Editing an antibody Fv against a Buchnera peptidase-family protein

An arginine stands out at this site, on a strand between a hydrophobic patch and a loop rich in amide side chains. It belongs to the target, a peptidoglycan DD-metalloendopeptidase family protein from Buchnera aphidicola.

Target sequence: MKFFYNYSIKNDGIEISGTQGQSIFASSKGKVVYIGDIFKIYGKLIIIKHDNNYLSIYGFNKNIFVKLNDQVYENQKISTMGYSNNNLAKLYFEIRFQGNPINLLNLFPNIRLKKY

Starting antibody Fv: VH: QVQLQQSDAELVKPGASVKISCKASGYTYPSIFFHWVKQKPEQGLEWIGYIVLNNGNPKYNEKFKGKATLTADKSSSTAYMQLNSLTSEDSAVYFCKMNAFGYWGQGTTLTVSS VL: DIVMTQSQKFMSTSLGNRVSVTCKASQNVEIFVAWFQQKPGQSPKTLIYSADLRFSGVPDRFTGSGSGTDFTLTINNVQSEDLAEYFCQQNLFSPQTFGGGTKLEIK

The predicted pose of the binder on its target:
Amino acid sequence: MKFFYNYSIKNDGIEISGTQGQSIFASSKGKVVYIGDIFKIYGKLIIIKHDNNYLSIYGFNKNIFVKLNDQVYENQKISTMGYSNNNLAKLYFEIRFQGNPINLLNLFPNIRLKKY
Amino acid sequence: QVQLQQSDAELVKPGASVKISCKASGYTYPSIFFHWVKQKPEQGLEWIGYIVLNNGNPKYNEKFKGKATLTADKSSSTAYMQLNSLTSEDSAVYFCKMNAFGYWGQGTTLTVSS
Amino acid sequence: DIVMTQSQKFMSTSLGNRVSVTCKASQNVEIFVAWFQQKPGQSPKTLIYSADLRFSGVPDRFTGSGSGTDFTLTINNVQSEDLAEYFCQQNLFSPQTFGGGTKLEIK
């Protein structure tokens, strides 16, 4: 999984700033179990099921290149970055374990932040 | 094998406090949420809140703030729920649950009787 | 708070039948719905999470479906041990909320 510059903690995940159209990659191999935008808080949403009851959640997608039930590889391009509800180019990213949102900073304590 | 073992049933008088425990064993997860759920006869299930074992951070259903206090002991993999200022409305079975969709404890019956 | 409505409080069926337990959320909860089984005198057990994913050890005759606001637990080839109360739950919004339950009786 690649981490972008300029992230913030938001709700149960993180928001990663970037450029519209920037490529979004799957964090690990898995199966696409949801694609939708009915609930607008995260815009166009992709959810991927991984081994051991993990889900990864990708919000604010612009173009989506995967379909429900697709198998994806680690670092497979799945979408492009779109705009948040505040018209900022960003990715919403969350991991859930057995339904609980996981604090990503605890899983990745040495997250490298580079100037943009 | 993941197991959650809760403390024994309690019979207490109104106005008292009680502390219910939930000990987790057999897990290999890097992070554990202990969720607490109240079940009254004929009234279904209510989520009380959770506490994160690794950092001790609780989250409460607003309905239970002031009534319930959640704590955890990382070294013993044990969560605690203290219920204060007990009334007959607090009589219920209380469950702990590992994570939102995980394993459930056996339940602890609390009876508040005058 | 999100209200999870199970419109049928009681259902009766015969061995081998198919039954469907429904749950409706007061707002769109996407796929963040679980189903629990509680047998008389026992603690709940997780059957389904994320709308349609079976929890470890759950027989494949239990299936979940739905997204958004309408969710269904389907029990195929009902067995005598399926005598239980079934609850849905959402965990997208805090506080997490449960449906009122559906008691399945087997004739």
């Amino acid at each position: 999984m690649k981490f972008f510059y300029n992230y913030s903690i938001k709700n149960d995940g993180i928001e990663i700033s970037g450029t519209q159209g920037q490529s979004i990659f799957a964090s690990s191999k898995g199966k696409v179990v949801y694609i939708g935008d009915i609930f607008k808080i995260y815009g166009k949403l992709i959810i991927i099921k991984h081994d051991n009851n993990y889900l990864s959640i990708y919000g604010f997608n612009k173009n989506i290149f995967v379909k429900l039930n697709d198998q994806v590889y680690e670092n497979q391009k799945i979408s492009t970055m779109g705009y948040s509800n505040n018209n900022l180019a960003k990715l919403y990213f969350e991991i859930r374990f057995q339904g609980n949102p996981i604090n990503l900073l605890n899983l990745f304590p040495n997250i490298r932040l580079k100037k943009y | 094998q993941v197991q959650l073992q809760q403390s024994d049933a309690e019979l207490v008088k109104p106005g008292a406090s009680v502390k219910i425990s939930c000990k987790a064993s057999g897990y290999t997860y890097p992070s554990i949420f202990f969720h607490w759920v109240k079940q009254k006869p004929e009234q279904g299930l209510e989520w009380i809140g959770y506490i994160v074992l690794n950092n001790g951070n609780p989250k409460y259903n607003e309905k239970f703030k002031g009534k319930a206090t959640l704590t955890a002991d990382k070294s013993s993999s044990t969560a605690y729920m203290q219920l204060n200022s007990l009334t007959s409305e607090d009589s219920a079975v209380y469950f702990c649950k590992m994570n939102a969709f995980g394993y459930w404890g056996q339940g602890t019956t609390l009876t508040v009787s005058s | 708070d999100i209200v999870m409505t199970q419109s049928q409080k009681f259902m009766s069926t015969s061995l081998g039948n198919r039954v469907s337990v429904t749950c409706k959320a007061s707002q769109n909860v996407e796929i963040f719905v679980a189903w629990f089984q509680q047998k008389p005198g026992q603690s709940p057990k997780t059957l389904i999470y994320s709308a349609d994913l079976r929890f470890s050890g759950v027989p494949d005759r239990f299936t979940g479906s739905g997204s958004g606001t309408d969710f269904t637990l389907t029990i195929n080839n009902v067995q005598s041990e399926d005598l239980a109360e079934y609850f849905c739950q959402q965990n997208l919004f805090s506080p997490q909320t449960f449906g009122g339950g559906t008691k399945l009786e087997i004739k």

All structures, and the effect of every edit, are computed rather than measured. Numbering runs sequentially along each chain, without an antibody scheme.

Initially, the heavy chain meets target F97 through N100, while the light chain covers target Y34, I47, I57 and the arginine, R96. Each variant is compared with the working design, meaning the best so far, and edits carry forward only where stated.

1. Is heavy-chain N55R + A100H + light-chain N91E something I'd regret ordering? Prediction: Probably; binding gets worse. In the working design, light-chain N91 hydrogen-bonds to target R96 and G99, heavy-chain A100 bonds through its backbone to target Q98 and N100, and heavy-chain N55 grazes target N106. The variant cannot be placed reliably. Histidine may crowd the close backbone pairing, but no edit can be singled out.

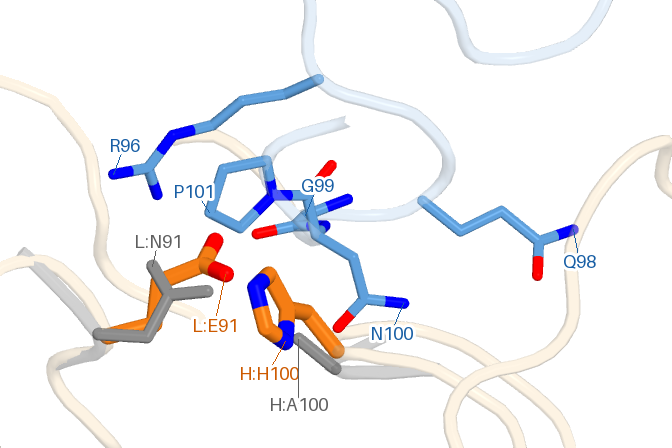
Heavy-chain A100H + light-chain N91E, laid onto the earlier pose near target R96 and Q98 to P101, with old side chains gray, new ones orange and target residues blue. Only one of the repeated predictions is pictured each time, with dashes for its possible hydrogen bonds; only those that persist from model to model count as bonds in the text.

2. Is light-chain F93L worth synthesizing if my goal is tighter binding? Prediction: Probably not; binding looks unchanged. Neither phenylalanine nor leucine at this CDR-L3 position keeps a steady hold on the target, which may be why the swap matters little.

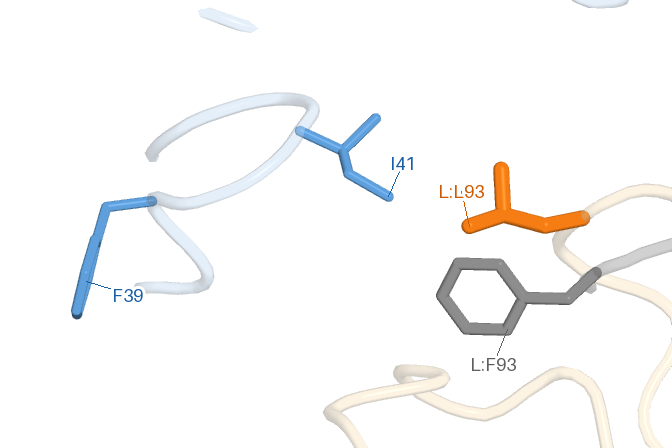
Light-chain F93L with target F39 and I41.

3. Quick check on heavy-chain V52D + light-chain S94Y: gain, loss, or wash? Prediction: Gain. The CDR-L3 tyrosine reaches target D12, where serine had no lasting contact. Heavy-chain position 52, in CDR-H2, has no steady partner before or after, and heavy-chain N99 loses its contacts with target N100. Tyrosine's longer reach is a plausible explanation, though it is not tested alone. Both edits enter the working design.

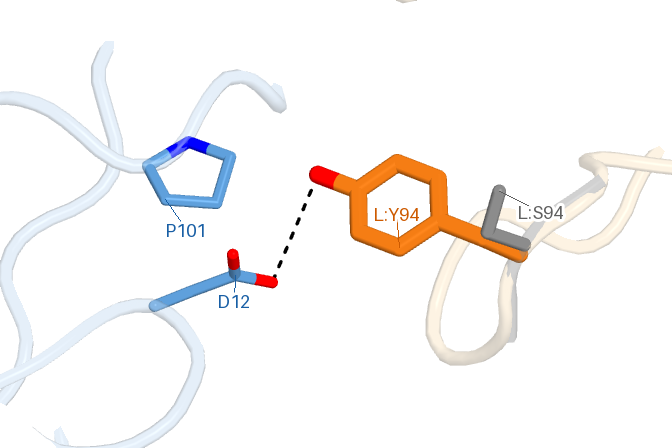
Light-chain S94Y with target D12 and P101.

4. How does heavy-chain F33G + F101W + light-chain Y94D fare against the working design? Prediction: It fares far worse. The edits remove the heavy-chain ring resting on target N100 and the light-chain ring on target D12, while enlarging the CDR-H3 residue against target Q98 and G99. No dependable pose emerges, so lost packing and crowding both remain possible causes.

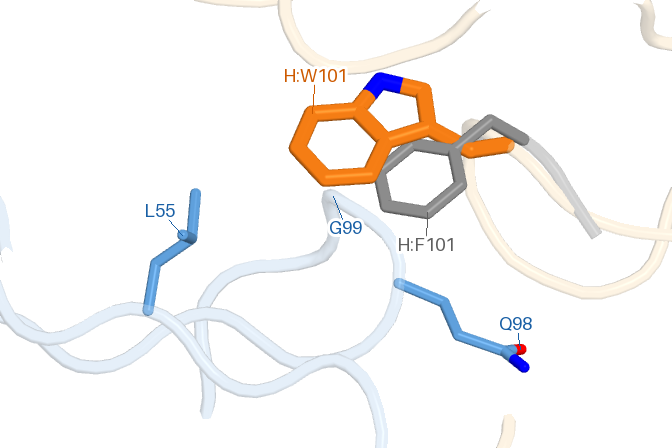
Heavy-chain F101W with target L55, Q98 and G99.

5. How does light-chain E30H + F32V + S50P look for binding? Prediction: Very poor; binding deteriorates sharply. Beforehand, light-chain E30 lies against target Y34, light-chain F32 against target I47, I57 and R96, and light-chain S50 just brushes target L55. The variant's placement is uncertain. Valine may leave the ring's space unfilled, and proline may distort CDR-L2.

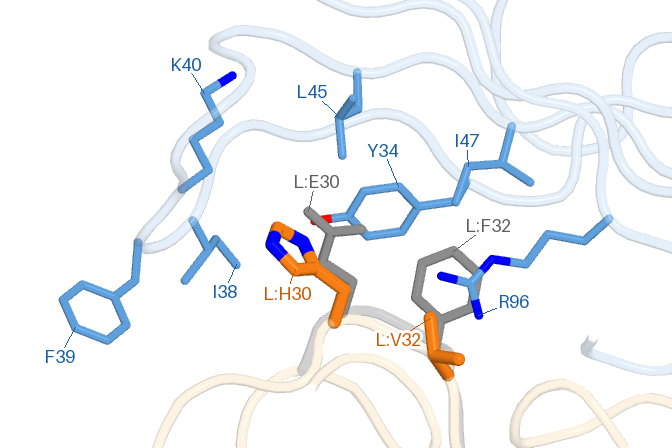
Light-chain E30H + F32V with target Y34, F39, I47 and R96.

6. Would I regret ordering heavy-chain Y50S + light-chain I31Y + Y94K? Prediction: Probably; binding gets much worse. Heavy-chain Y50 only skims target N100, but light-chain I31 sits on the hydrophobic target pair Y34 and I47, and light-chain Y94 meets target D12. Lysine could in principle pair with that aspartate, yet the variant has no trustworthy pose to show this or to identify the damaging edit.

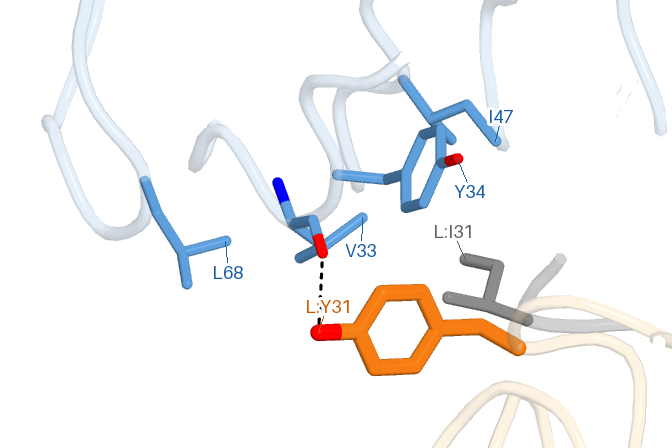
Light-chain I31Y with target V33, Y34, I47 and L68.

7. Is heavy-chain Y50F + F101W + light-chain I31V worth making for tighter binding? Prediction: No, it probably binds worse. These conservative edits drop a hydroxyl near target N100, enlarge the ring on target Q98 and G99, and shorten the side chain on target Y34 and I47. The new contacts are unresolved. Heavy-chain F101W also appears in variant 4, which casts suspicion on it without isolating it.

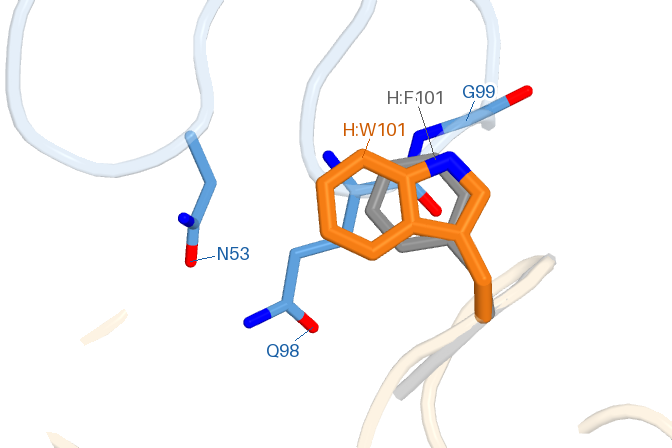
Heavy-chain F101W with target N53, Q98 and G99.

8. Heavy-chain F33W: gain, loss, or wash? Prediction: Wash. In CDR-H1, phenylalanine touches target N100, and tryptophan extends across target P101 and I102 as well. There seems to be room for a larger aromatic here, but the broader contact brings no evident benefit.

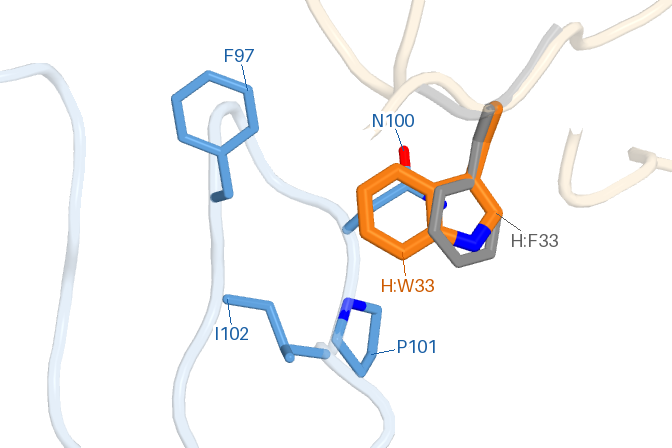
Heavy-chain F33W with target F97, N100, P101 and I102.

9. How does light-chain F32G compare with the working design? Prediction: It fares worse. Glycine removes the CDR-L1 ring that lies on target I47, I57 and R96, and the complex no longer has a well-defined arrangement. This lone edit suggests that the ring matters, although glycine may also loosen the loop.

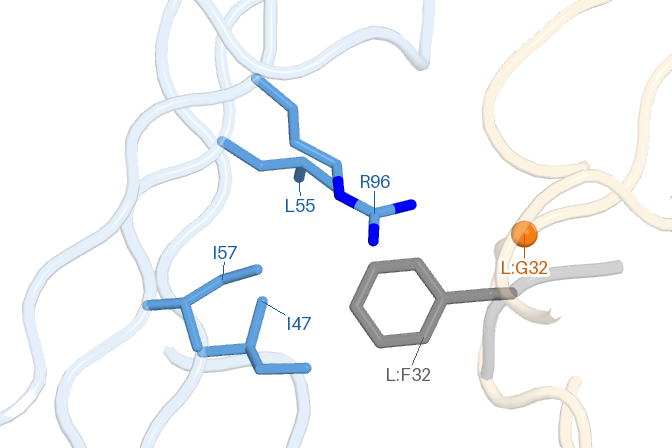
Light-chain F32G with target I47, L55, I57 and R96.

10. How does light-chain F32L look for binding? Prediction: Poor; binding deteriorates. Leucine offers target I47, I57 and R96 another hydrophobic side chain, yet gives no reliable pose. Hydrophobicity alone therefore seems insufficient. A broad, flat ring probably fits better against both the isoleucines and the arginine.

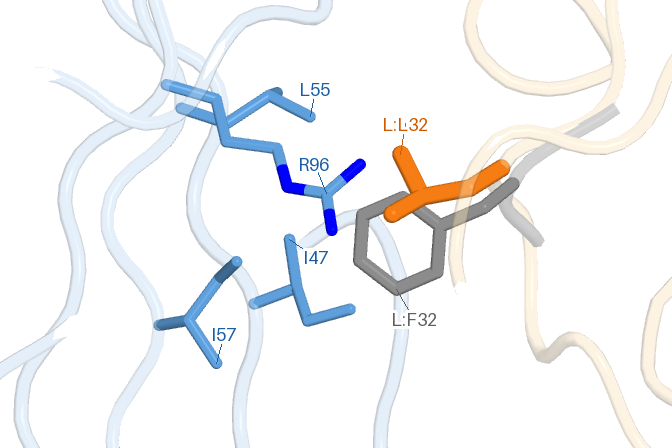
Light-chain F32L, laid onto the earlier pose, with target I47, L55, I57 and R96.

11. Is heavy-chain Y29I + light-chain L53V an order I'd regret? Prediction: Probably; binding gets worse. Heavy-chain Y29 rests on target F97 and Q98 and hydrogen-bonds to the latter, whereas isoleucine keeps no stable contact. Light-chain position 53 trades packing against target K49 for a faint touch on target N53. Heavy-chain N99 regains contact with target N100, apparently too little to offset the smaller side chains.

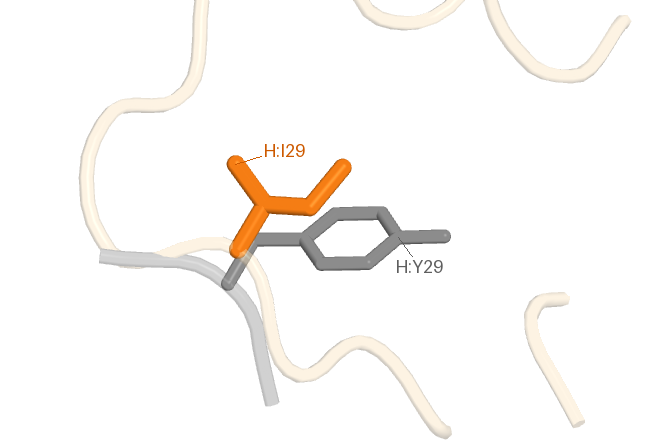
Heavy-chain Y29I, with the old binder laid onto the new pose and no target residue near enough to draw.

12. Is light-chain E30I worth synthesizing for tighter binding? Prediction: Yes, likely worth it. Glutamate meets only target Y34, while isoleucine nestles among target Y34, I38, Y42 and L45. A branched hydrocarbon presumably suits this nonpolar patch better than a charge that is costly to bury. Light-chain L92 also picks up target Y42, and heavy-chain N99 meets target N100. The edit joins the working design.

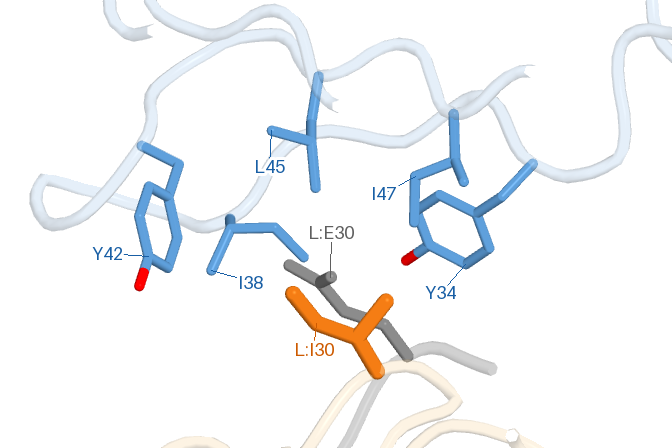
Light-chain E30I with target Y34, I38, Y42 and L45.

13. Quick check on light-chain I31F + Y49T + F55L: gain, loss, or wash? Prediction: Gain. Light-chain position 31 shifts from target I47 to target V33 and L55. At light-chain framework position 49, a hydrogen bond to target N53 and packing on target Q98 and G99 give way to a bond with the Q98 backbone. Light-chain position 55 stays against target Q98.

Elsewhere, the heavy chain gains contacts with target D12, I102 and N106, while light-chain contacts with target I57 and Y42 lapse. The benefit may thus reflect a resettling of the whole interface. All three edits carry forward.

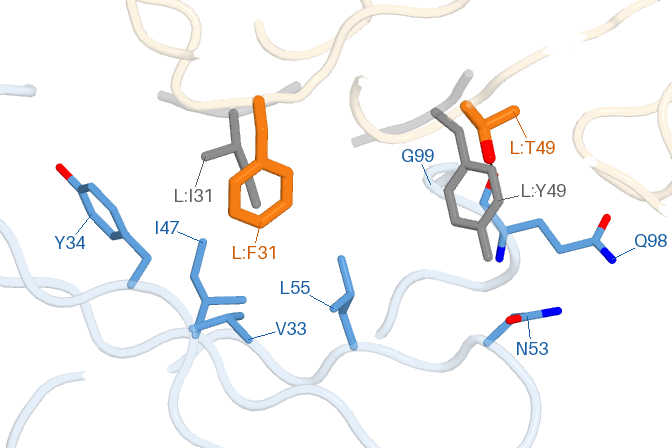
Light-chain I31F + Y49T with target V33, I47, N53, L55 and Q98.

14. How does heavy-chain G102H + light-chain L92I + F93I fare beside the working design? Prediction: It fares better. In CDR-H3, histidine hydrogen-bonds to target N100 and the Q98 backbone, where glycine had no steady partner. Both light-chain positions keep touching target F39, and light-chain I92 adds packing and a backbone hydrogen bond to target Y42. Heavy-chain Y29 reaches target L107, though some neighbouring CDR-H3 contacts disappear. The polar bonds, the hydrophobic fit or both could be responsible. All three edits are kept.

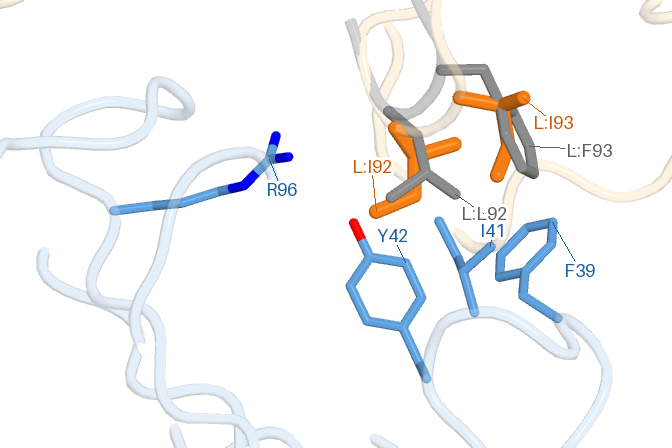
Light-chain L92I + F93I with target F39, I41, Y42 and R96.

15. How does heavy-chain S31F look for binding? Prediction: Unremarkable, with binding about the same. The CDR-H1 serine touches target N103 and hydrogen-bonds to its backbone. Phenylalanine gives up that bond and spreads over target I102, N103 and N106, while heavy-chain Y29 leaves target L107. The gains and losses may simply cancel.

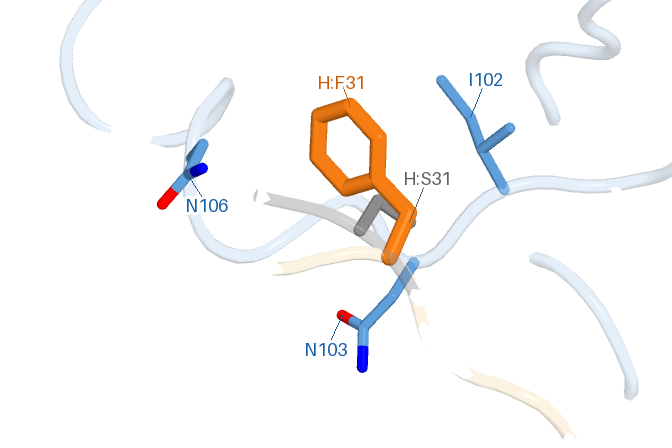
Heavy-chain S31F with target I102, N103 and N106.

16. Would I regret ordering light-chain T49Y? Prediction: Not really; binding is essentially unchanged. The restored tyrosine hydrogen-bonds to the backbone of target N52 instead of Q98 and lies against target Q98 and G99, while light-chain L53 loses target N53. Either residue seems to serve, hinting that the gain in variant 13 owes more to its other edits. Threonine stays.

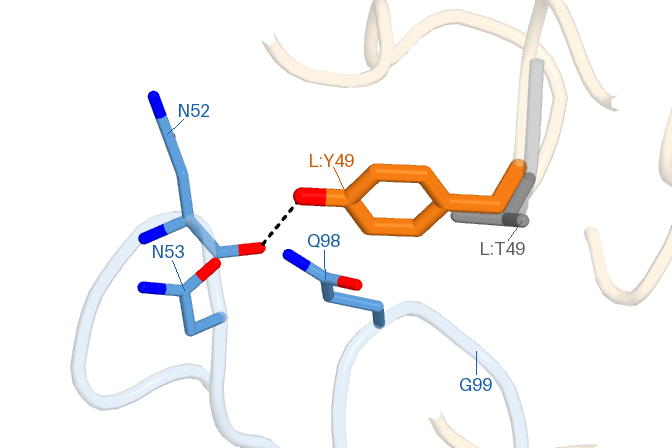
Light-chain T49Y with target N52, N53, Q98 and G99.

17. Is heavy-chain D52M + light-chain F32P + I93R worth making for tighter binding? Prediction: No, it probably binds far worse. Heavy-chain D52 by now hydrogen-bonds to target N103, whereas methionine merely leans on target N11 and N103. Proline gives up target I47 and I57 and scarcely reaches R96. Arginine keeps target F39 and adds I38, but brings charge to a nonpolar surface. Harm from losing the ring would agree with variants 9 and 10, though the other edits may contribute.

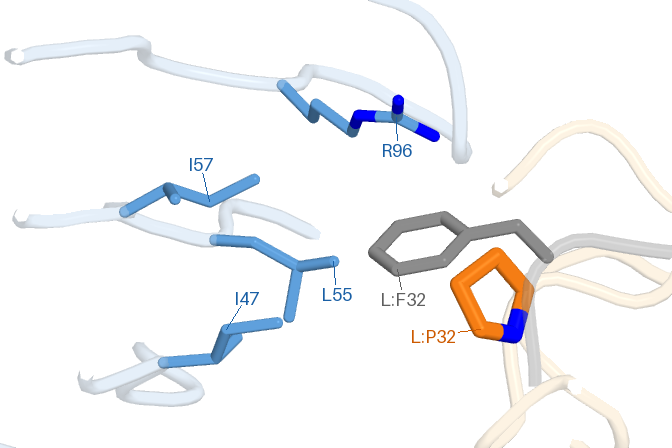
Light-chain F32P with target I47, L55, I57 and R96.

18. Light-chain L53Y + N91R: gain, loss, or wash? Prediction: Loss. Light-chain position 53 touches target N53 either way. Light-chain N91 uses its side chain to hydrogen-bond with target R96, N100 and the G99 backbone. Arginine loses those bonds, retaining the backbone link to target R96 and adding a bond to the Q98 backbone. It also settles against target N100, which heavy-chain N99 lets go. A compact amide that both donates and accepts probably suits this spot better than a long cation beside another arginine, although the edit is not tested alone.

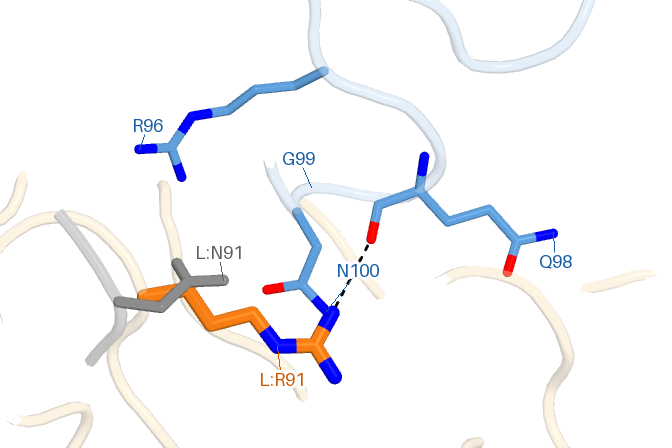
Light-chain N91R with target R96, Q98, G99 and N100.

The best design overall is variant 14, which has a confidently modelled interface and is predicted to bind far better than the start. It carries heavy-chain V52D + G102H and light-chain E30I + I31F + Y49T + F55L + L92I + F93I + S94Y.

Final sequence: VH: QVQLQQSDAELVKPGASVKISCKASGYTYPSIFFHWVKQKPEQGLEWIGYIDLNNGNPKYNEKFKGKATLTADKSSSTAYMQLNSLTSEDSAVYFCKMNAFHYWGQGTTLTVSS VL: DIVMTQSQKFMSTSLGNRVSVTCKASQNVIFFVAWFQQKPGQSPKTLITSADLRLSGVPDRFTGSGSGTDFTLTINNVQSEDLAEYFCQQNIIYPQTFGGGTKLEIK

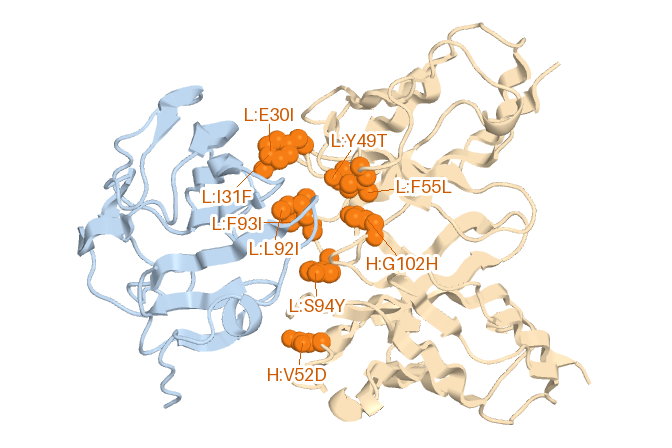
The whole final complex, with the target pale blue, the binder pale orange and side chains that differ from the start as orange spheres.

What does this target want from a binder? On its hydrophobic face, the predictions favor phenylalanine at light-chain 32, against target I47, I57 and R96, and isoleucine over glutamate at light-chain 30, beside target Y34 and I38. Single edits support both choices. Combined edits also support nonpolar residues at light-chain 31, 92 and 93, covering target V33, L55, F39 and Y42.

Around target R96 to N100, the predictions favor hydrogen-bonding partners: asparagine at light-chain 91 and heavy-chain 99, and histidine at heavy-chain 102. Farther out, light-chain Y94 and heavy-chain Y50 engage target D12, and heavy-chain D52 engages target N103, though their separate contributions are unknown.

The clearest thing to avoid is replacing the ring at light-chain 32 with something smaller. Charge at light-chain 91 or 94, tryptophan at heavy-chain 101 and isoleucine at heavy-chain 29 are also suspect, but appear only alongside other edits. Larger aromatics at heavy-chain 31 or 33 or light-chain 49 are tolerated, yet their extra contact brings no predicted gain in binding.